An antibody Fv against the MTTase N-terminal domain

The starting design was an antibody Fv whose loops sat across a helix and the neighboring surface of its target, the MTTase N-terminal domain of tRNA-2-methylthio-N(6)-dimethylallyladenosine synthase from Desulforamulus reducens. Every structure and binding outcome here was computed, not measured.

The target: KLYLIQSFGCQMNERDAESLAGMLEDLGYCPTSAQEEADIILLNTCCVRETAESKVFGLLGRLRKLKVAKPDLILGVCGCMSQQEDAAKRIRRSFPFVDLIFGTHNIHELPRMIHQVQE

The starting design: VH: QVQLVQSGAEVKKPGASVKVSCKASGYTFTDYEINWVRQAPGQGLEWMGWIDPWDGDTDYAQKVQGRVTMTADTSTSTAYMDLRSLRSDDTAVYYCARQYYSEGSHYLDVWGQGTTVTVSS VL: DIVMTQTPLSLSVTPGQPASISCKSSQSLLYYDGKNYLYWYLQKPGQPPQLLIYEASNRFSGVPDRFSGSGSGTDFTLKISRVEAEDVGIYYCMQDLVTPYTFGQGTKVEIK

Predicted starting complex, target first:
Amino acid sequence: KLYLIQSFGCQMNERDAESLAGMLEDLGYCPTSAQEEADIILLNTCCVRETAESKVFGLLGRLRKLKVAKPDLILGVCGCMSQQEDAAKRIRRSFPFVDLIFGTHNIHELPRMIHQVQE
Amino acid sequence: QVQLVQSGAEVKKPGASVKVSCKASGYTFTDYEINWVRQAPGQGLEWMGWIDPWDGDTDYAQKVQGRVTMTADTSTSTAYMDLRSLRSDDTAVYYCARQYYSEGSHYLDVWGQGTTVTVSS
Amino acid sequence: DIVMTQTPLSLSVTPGQPASISCKSSQSLLYYDGKNYLYWYLQKPGQPPQLLIYEASNRFSGVPDRFSGSGSGTDFTLKISRVEAEDVGIYYCMQDLVTPYTFGQGTKVEIK
């Protein structure tokens, strides 16, 4: 089982990315740098600018194509963009193929959420 | 105004290489993918691949896998498509096109003017 | 690869009359997000392709309302309610559900 965490650029993301990686490794995942190899991909977002939001939406559109080819791929969006209720609702509405949407306050729930998606 | 401007026509012999450029303006170059699509004389459109200028990631059509390299230079907002070991059936007009993404929608919205590559023995 | 099949391949239309083009895909283009990943392009003589319809039925910005797209799954239709001289060219359907992205063979529309 392989994981990939893609972080979008602010210092606040670094601690969250380390915590997410630790939890995934405790679940038996190993890191990868290749999207097509991953069994779980988390986009670790920052809500600083509209440009960052546009890039996240573009990546979700591309990752949809990967998930069509690999249906068991777990896709997640996390970080401070998805902590914003308005942004999280927009993601759920526009990208219903995303399995996990959680904010910075819910990082500790990642193992439970993965288990639920796999059932 | 979003614009993609491509390099000029090329005439090549079989076995040579060609590198087509696609200069973007009017938007943040790293926000969107660049796709390459070619069209042989009198034929339809054939997708060749895309490059994401943000991180350099690529995906190539199997037909050209191993012969193509797509790159992006963010300092000049220019994408490149390098096709090697040219064959006569690579004769085509080569287009670049921007993959636009917004909330919920994505499409190839802006196309370059095309670059004619002729491969003849 | 998803094969896209267009019919007819050529169409001669009297100005002001309707035109209809069919596109069939070898696999469903409807994903569980409720979207059909099907697009229509027009390539006018001497020009690059231009987007007309995205996600099967949405007109791209600036496209006249005489163009409409319909269909779902594997069967899609582009309709031109009243063909004008500027509509001459080759029409392509395209899918981007998965890579490689694939196009139909094209439908040449001419004025008689």
């Amino acid at each position: 089982k392989l994981y990939l965490i893609q972080s979008f650029g602010c210092q606040m993301n670094e601690r969250d990315a380390e915590s997410l990686a630790g939890m995934l490794e405790d679940l038996g995942y190993c890191p990868t740098s290749a999207q097509e190899e991953a069994d779980i991909i988390l986009l670790n977002t920052c809500c600083v600018r509209e440009t960052a939001e546009s890039k996240v939406f573009g990546l979700l559109g591309r990752l949809r194509k990967l998930k069509v080819a690999k249906p068991d791929l777990i896709l997640g969006v996390c970080g401070c963009m998805s902590q914003q209720e308005d942004a999280a609702k927009r993601i759920r509405r526009s990208f219903p193929f995303v399995d996990l949407i959680f904010g910075t306050h819910n990082i500790h729930e990642l193992p439970r959420m993965i288990h639920q998606v796999q059932e | 105004q979003v614009q993609l401007v491509q390099s000029g026509a090329e005439v090549k012999k079989p076995g040579a290489s060609v590198k087509v450029s696609c200069k973007a303006s009017g938007y943040t170059f790293t926000d969107y993918e660049i796709n390459w699509v070619r069209q042989a004389p009198g034929q339809g459109l054939e997708w060749m691949g895309w490059i994401d200028p943000w991180d350099g990631d690529t995906d190539y059509a199997q037909k050209v896998q191993g012969r193509v390299t797509m790159t992006a230079d963010t300092s000049t907002s220019t994408a490149y498509m390098d096709l090697r070991s040219l064959r006569s059936d690579d004769t085509a007009v080569y287009y670049c096109a921007r993959q636009y993404y917004s909330e919920g929608s994505h499409y190839l919205d802006v196309w370059g003017q095309g670059t004619t590559v002729t491969v003849s023995s | 690869d998803i094969v896209m099949t267009q019919t007819p391949l050529s169409l001669s239309v009297t100005p002001g009359q309707p035109a209809s083009i069919s596109c069939k895909s070898s696999q469903s283009l409807l994903y569980y997000d409720g979207k059909n990943y099907l697009y229509w392009y027009l390539q006018k003589p001497g020009q690059p392709p231009q987007l007309l319809i995205y996600e099967a039925s949405n007109r791209f910005s600036g496209v006249p309302d005489r163009f409409s797209g319909s269909g779902s799954g594997t069967d899609f239709t582009l309709k031109i309610s009243r063909v004008e001289a500027e509509d001459v060219g080759i029409y392509y359907c395209m899918q981007d559900l998965v890579t490689p992205y694939t196009f139909g063979q094209g439908t040449k529309v001419e004025i008689k």

Numbering runs sequentially along each chain, and residues given no chain name belong to the target. The heavy chain met K55, R62 and R90 with acidic and aromatic side chains, while the light chain covered R64, K65, V68, P96 and F97. Each candidate was built on the best design so far, the incumbent, and compared with it.

We begin with light-chain Y32K. The tyrosine had rested against F97 and hydrogen-bonded to its backbone. The substitution made for a tighter predicted binder, which became the incumbent. The lysine still lay against F97, but lost the hydrogen bond and sat near the like charge of K67, so the contacts did not explain the gain.

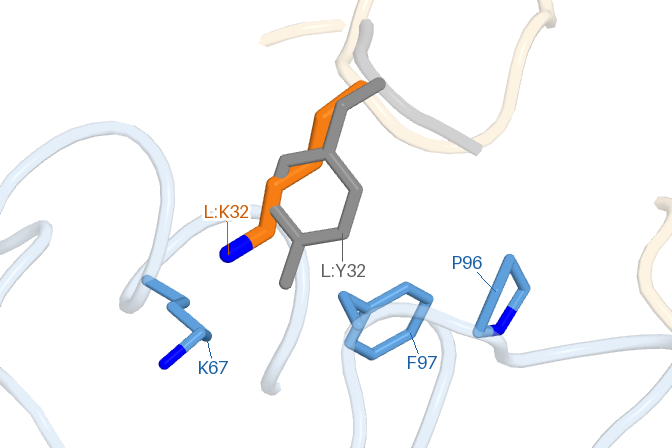
Light-chain Y32K, with the old side chain gray, the new one orange, and target residues K67, P96 and F97 blue. Throughout, dashed lines are the polar contacts of just the one model drawn; the text goes by what most predictions agree on, which may be fewer bonds.

Heavy-chain H106S replaced a histidine lying over G58 and G61. This candidate was expected to bind much as before, and the incumbent stayed. The serine made no lasting contact, but heavy-chain Y101 now covered G61, perhaps compensating.

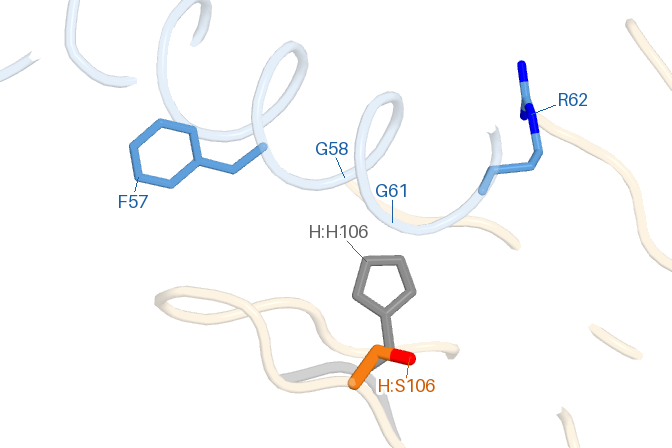
Heavy-chain H106S with target F57, G58, G61 and R62.

Heavy-chain E33Y and E103Y came together, replacing glutamates that in the incumbent formed salt bridges with R62 and R93, respectively. Predicted binding was severely impaired, and the Fv could not be placed reliably on the target. Losing two negative charges against a basic surface was a plausible cause, though neither substitution could be blamed individually.

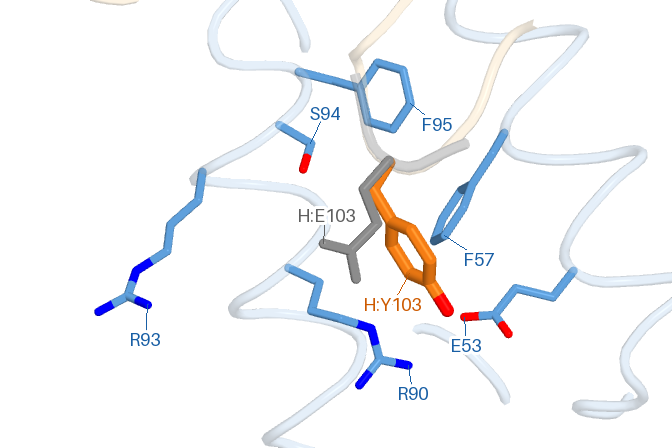
Heavy-chain E103Y with target F57, R90, R93 and nearby residues.

Another candidate paired heavy-chain Y32K with light-chain Y101H. The first tyrosine had no consistent target contact, while the second leaned on K65 and hydrogen-bonded to it. The computed verdict was a probably neutral change, and neither was kept. The new lysine only grazed S54, and the histidine retained the bond to K65, which may have sufficed.

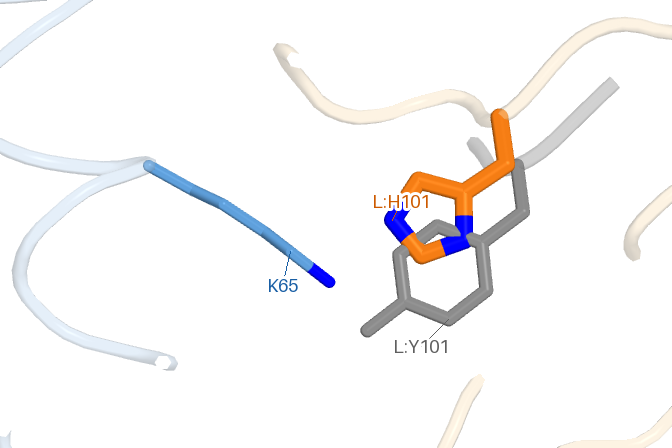
Light-chain Y101H beside target K65.

Consider light-chain L97D, where the leucine had touched V68 and bonded through its backbone to R64. It worsened modelled binding. The aspartate kept that bond and added a salt bridge to R64, but gave up V68. Light-chain D96 also lost its backbone bond to R64, and heavy-chain H106 its contact with G61. The new charge pair apparently could not repay those losses.

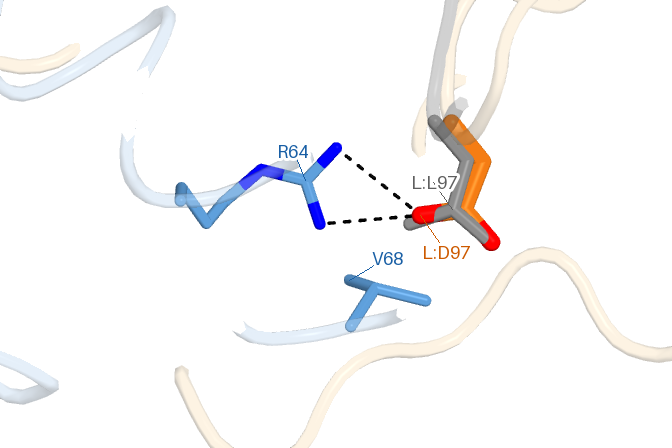
Light-chain L97D with target R64 and V68.

Next came heavy-chain H106E with light-chain Y37W. The histidine had covered G58 and G61, and the tyrosine had lain against R64 and hydrogen-bonded to it. Predicted affinity rose, and both substitutions entered the incumbent. The glutamate formed salt bridges with R64 and K65, while the tryptophan stayed against R64 without the hydrogen bond. Heavy-chain T30 gained a backbone bond to K55, and heavy-chain Y101 reached G61. Charge pairing was an attractive explanation, but this candidate could not divide the credit.

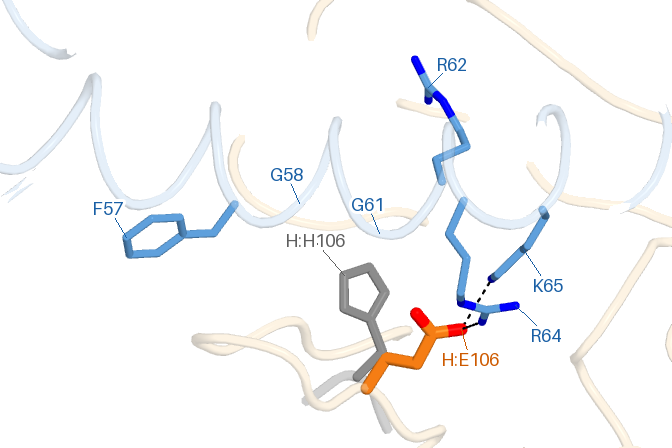
Heavy-chain H106E with target G58, G61, R64, K65 and nearby residues.

Light-chain W37A exchanged that tryptophan beside R64 for alanine. The result was a looser predicted binder than the incumbent. Alanine made no sustained contact, suggesting that a broad ring against the arginine had been useful.

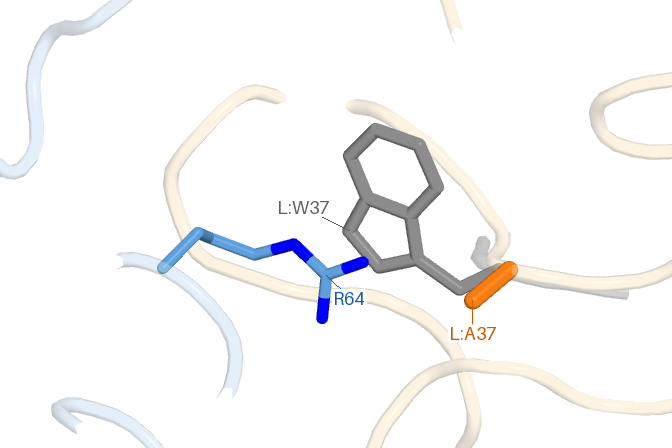
Light-chain W37A beside target R64.

Heavy-chain E106K put lysine in place of the glutamate bridging R64 and K65. This Fv was expected to bind far less avidly, and no dependable arrangement of the complex emerged. Reversing the charge probably turned attraction to those two basic residues into repulsion.

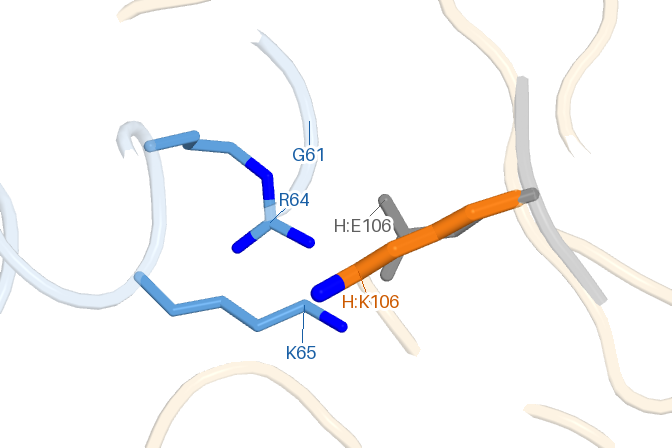
Heavy-chain E106K laid onto the earlier design's pose, with target G61, R64 and K65.

Heavy-chain G104D added a side chain where glycine had only brushed S94 and F95. Computed binding was preserved, and the incumbent stood. The aspartate hydrogen-bonded to S94, and heavy-chain E103 gained a salt bridge to R93 and a backbone bond to S94. Polar groups must shed water to pair up, which may be why these additions brought no clear benefit.

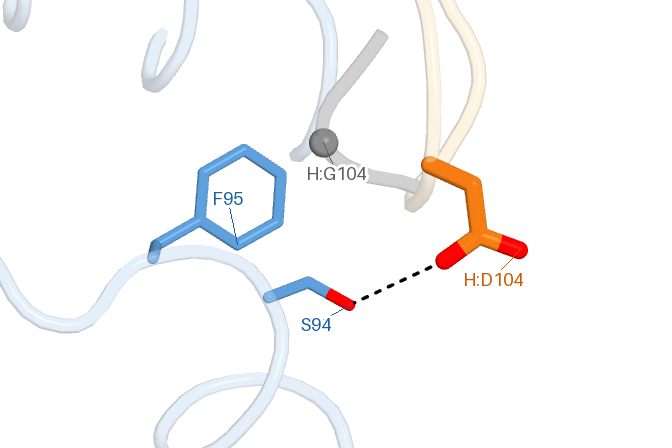
Heavy-chain G104D with target S94 and F95.

Heavy-chain W54S replaced a tryptophan resting on K55. The prediction read as a probably neutral change, and it was not carried forward. The serine hydrogen-bonded to K55, while heavy-chain T30 lost its backbone bond to that lysine. One way of holding K55 seemed about as good as the other.

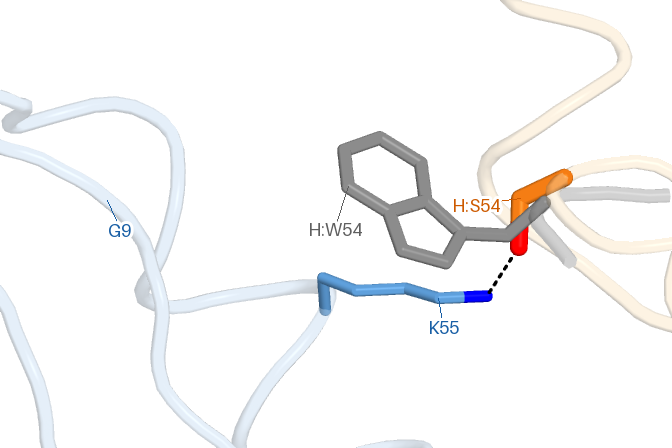
Heavy-chain W54S with target G9 and K55.

Now take light-chain W37E, again at the tryptophan lying along R64. It greatly worsened predicted binding and left the placement of the Fv uncertain. An acid near an arginine might have looked promising, but together with the alanine result, this suggested that the position needed aromatic bulk. Crowding by the binder's other acids around R64 may have added to the cost.

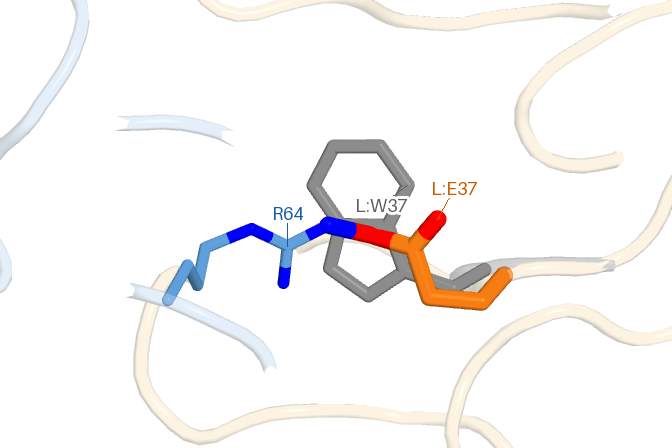
Light-chain W37E beside target R64.

Heavy-chain Y101K changed a tyrosine that covered G58 and G61 and hydrogen-bonded to K65. Modelled affinity stayed about where it was, and the incumbent remained. The lysine lay against G58 and bonded to its backbone, though close to the positive K65. The R62 salt bridge from heavy-chain E33 gave way to one from heavy-chain D55, and heavy-chain E103 lost its packing against R90. Gains and losses presumably cancelled.

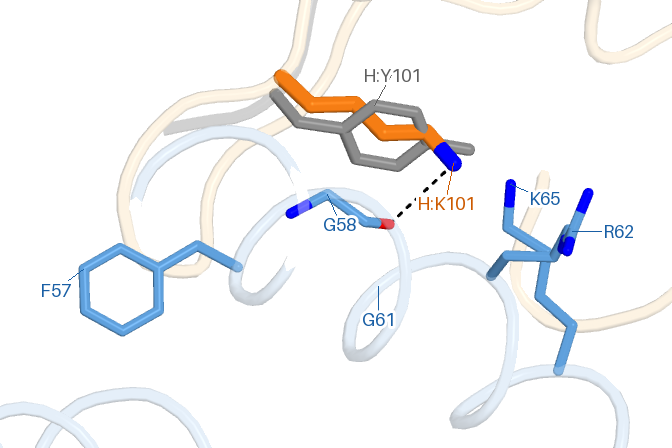
Heavy-chain Y101K with target F57, G58, G61, R62 and K65.

Light-chain Y31D replaced a tyrosine in contact with R64, V68 and F97. It made the binder looser in the prediction. The aspartate scarcely reached R64, and light-chain K32 no longer sat by F97 or K67. The ring had probably both covered a largely nonpolar patch and positioned its neighbor.

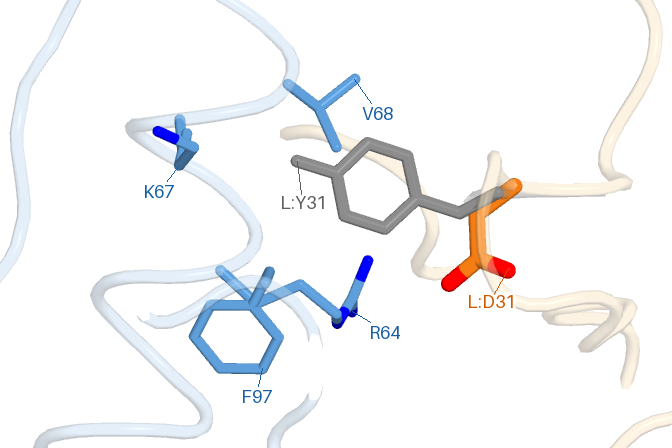
Light-chain Y31D with target R64, K67, V68 and F97.

Heavy-chain D57E lengthened an acid that had only skimmed Q35 and R62. The candidate was expected to bind more avidly, and it became the incumbent. The glutamate lay against R62, despite approaching the like charge of E36. Heavy-chain D55 gained a salt bridge to R62, heavy-chain E33 traded its own for packing there, heavy-chain W54 reached F8, and light-chain D96 lost its bridge to K65. The extra methylene may have allowed a closer fit around R62.

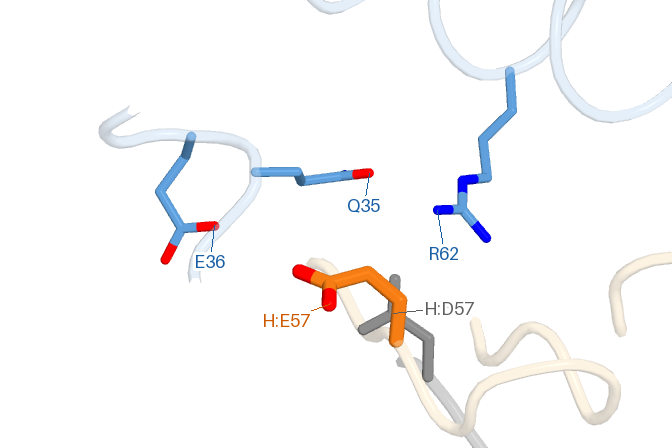
Heavy-chain D57E with target Q35, E36 and R62.

Heavy-chain E106L put leucine where glutamate had paired with R64 and K65. Predicted affinity fell sharply. The leucine touched G61, but both salt bridges were gone, and heavy-chain Y101 lost its hold on G61 and K65. Since a neutral residue and a positive one had both fared badly, the negative charge itself seemed to matter.

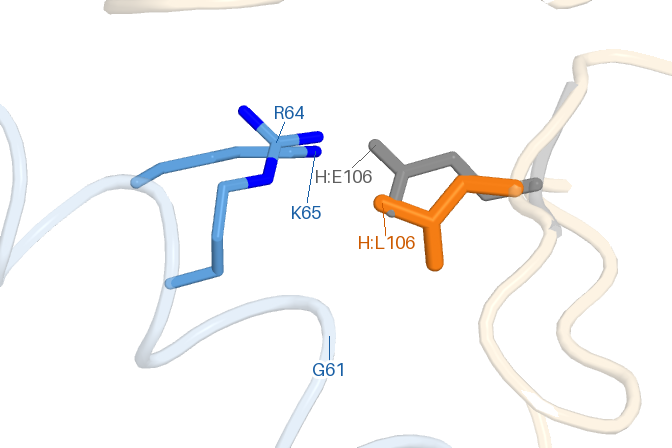
Heavy-chain E106L with target G61, R64 and K65.

The best design overall therefore carried light-chain Y32K and Y37W with heavy-chain D57E and H106E. It was predicted to bind far better than the start, with a confidently modelled interface.

Its sequence: VH: QVQLVQSGAEVKKPGASVKVSCKASGYTFTDYEINWVRQAPGQGLEWMGWIDPWDGETDYAQKVQGRVTMTADTSTSTAYMDLRSLRSDDTAVYYCARQYYSEGSEYLDVWGQGTTVTVSS VL: DIVMTQTPLSLSVTPGQPASISCKSSQSLLYKDGKNWLYWYLQKPGQPPQLLIYEASNRFSGVPDRFSGSGSGTDFTLKISRVEAEDVGIYYCMQDLVTPYTFGQGTKVEIK

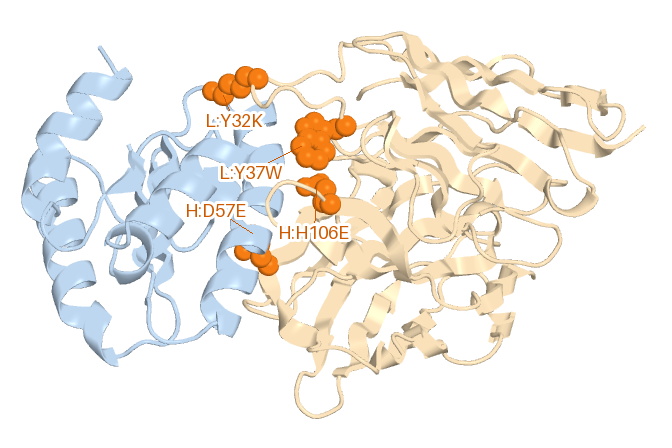
The whole final complex, with the target pale blue, the binder pale orange, and side chains that differ from the start as orange spheres.

So what did this target want? The predictions favored well-placed acids against its basic helix, most clearly a glutamate at heavy-chain 106 bridging R64 and K65. They preferred glutamate to aspartate at heavy-chain 57, where it joined heavy-chain E33, W50, D52 and D55 around R62. They also favored aromatic and nonpolar cover for R64, V68 and F97, supplied by light-chain Y31, W37 and L97, and, for unclear reasons, lysine over tyrosine at light-chain 32. Heavy-chain 54, 101 and 104 each tolerated the one alternative tried.

The predictions argued against a basic or nonpolar residue in place of heavy-chain E106, against turning heavy-chain E33 and E103 together into tyrosines, and against removing the ring at light-chain 37. Nor did they reward negative charge everywhere. Basic as this surface was, acids at light-chain 31, 37 and 97 each weakened predicted binding, and each had displaced a larger side chain that lay against the target.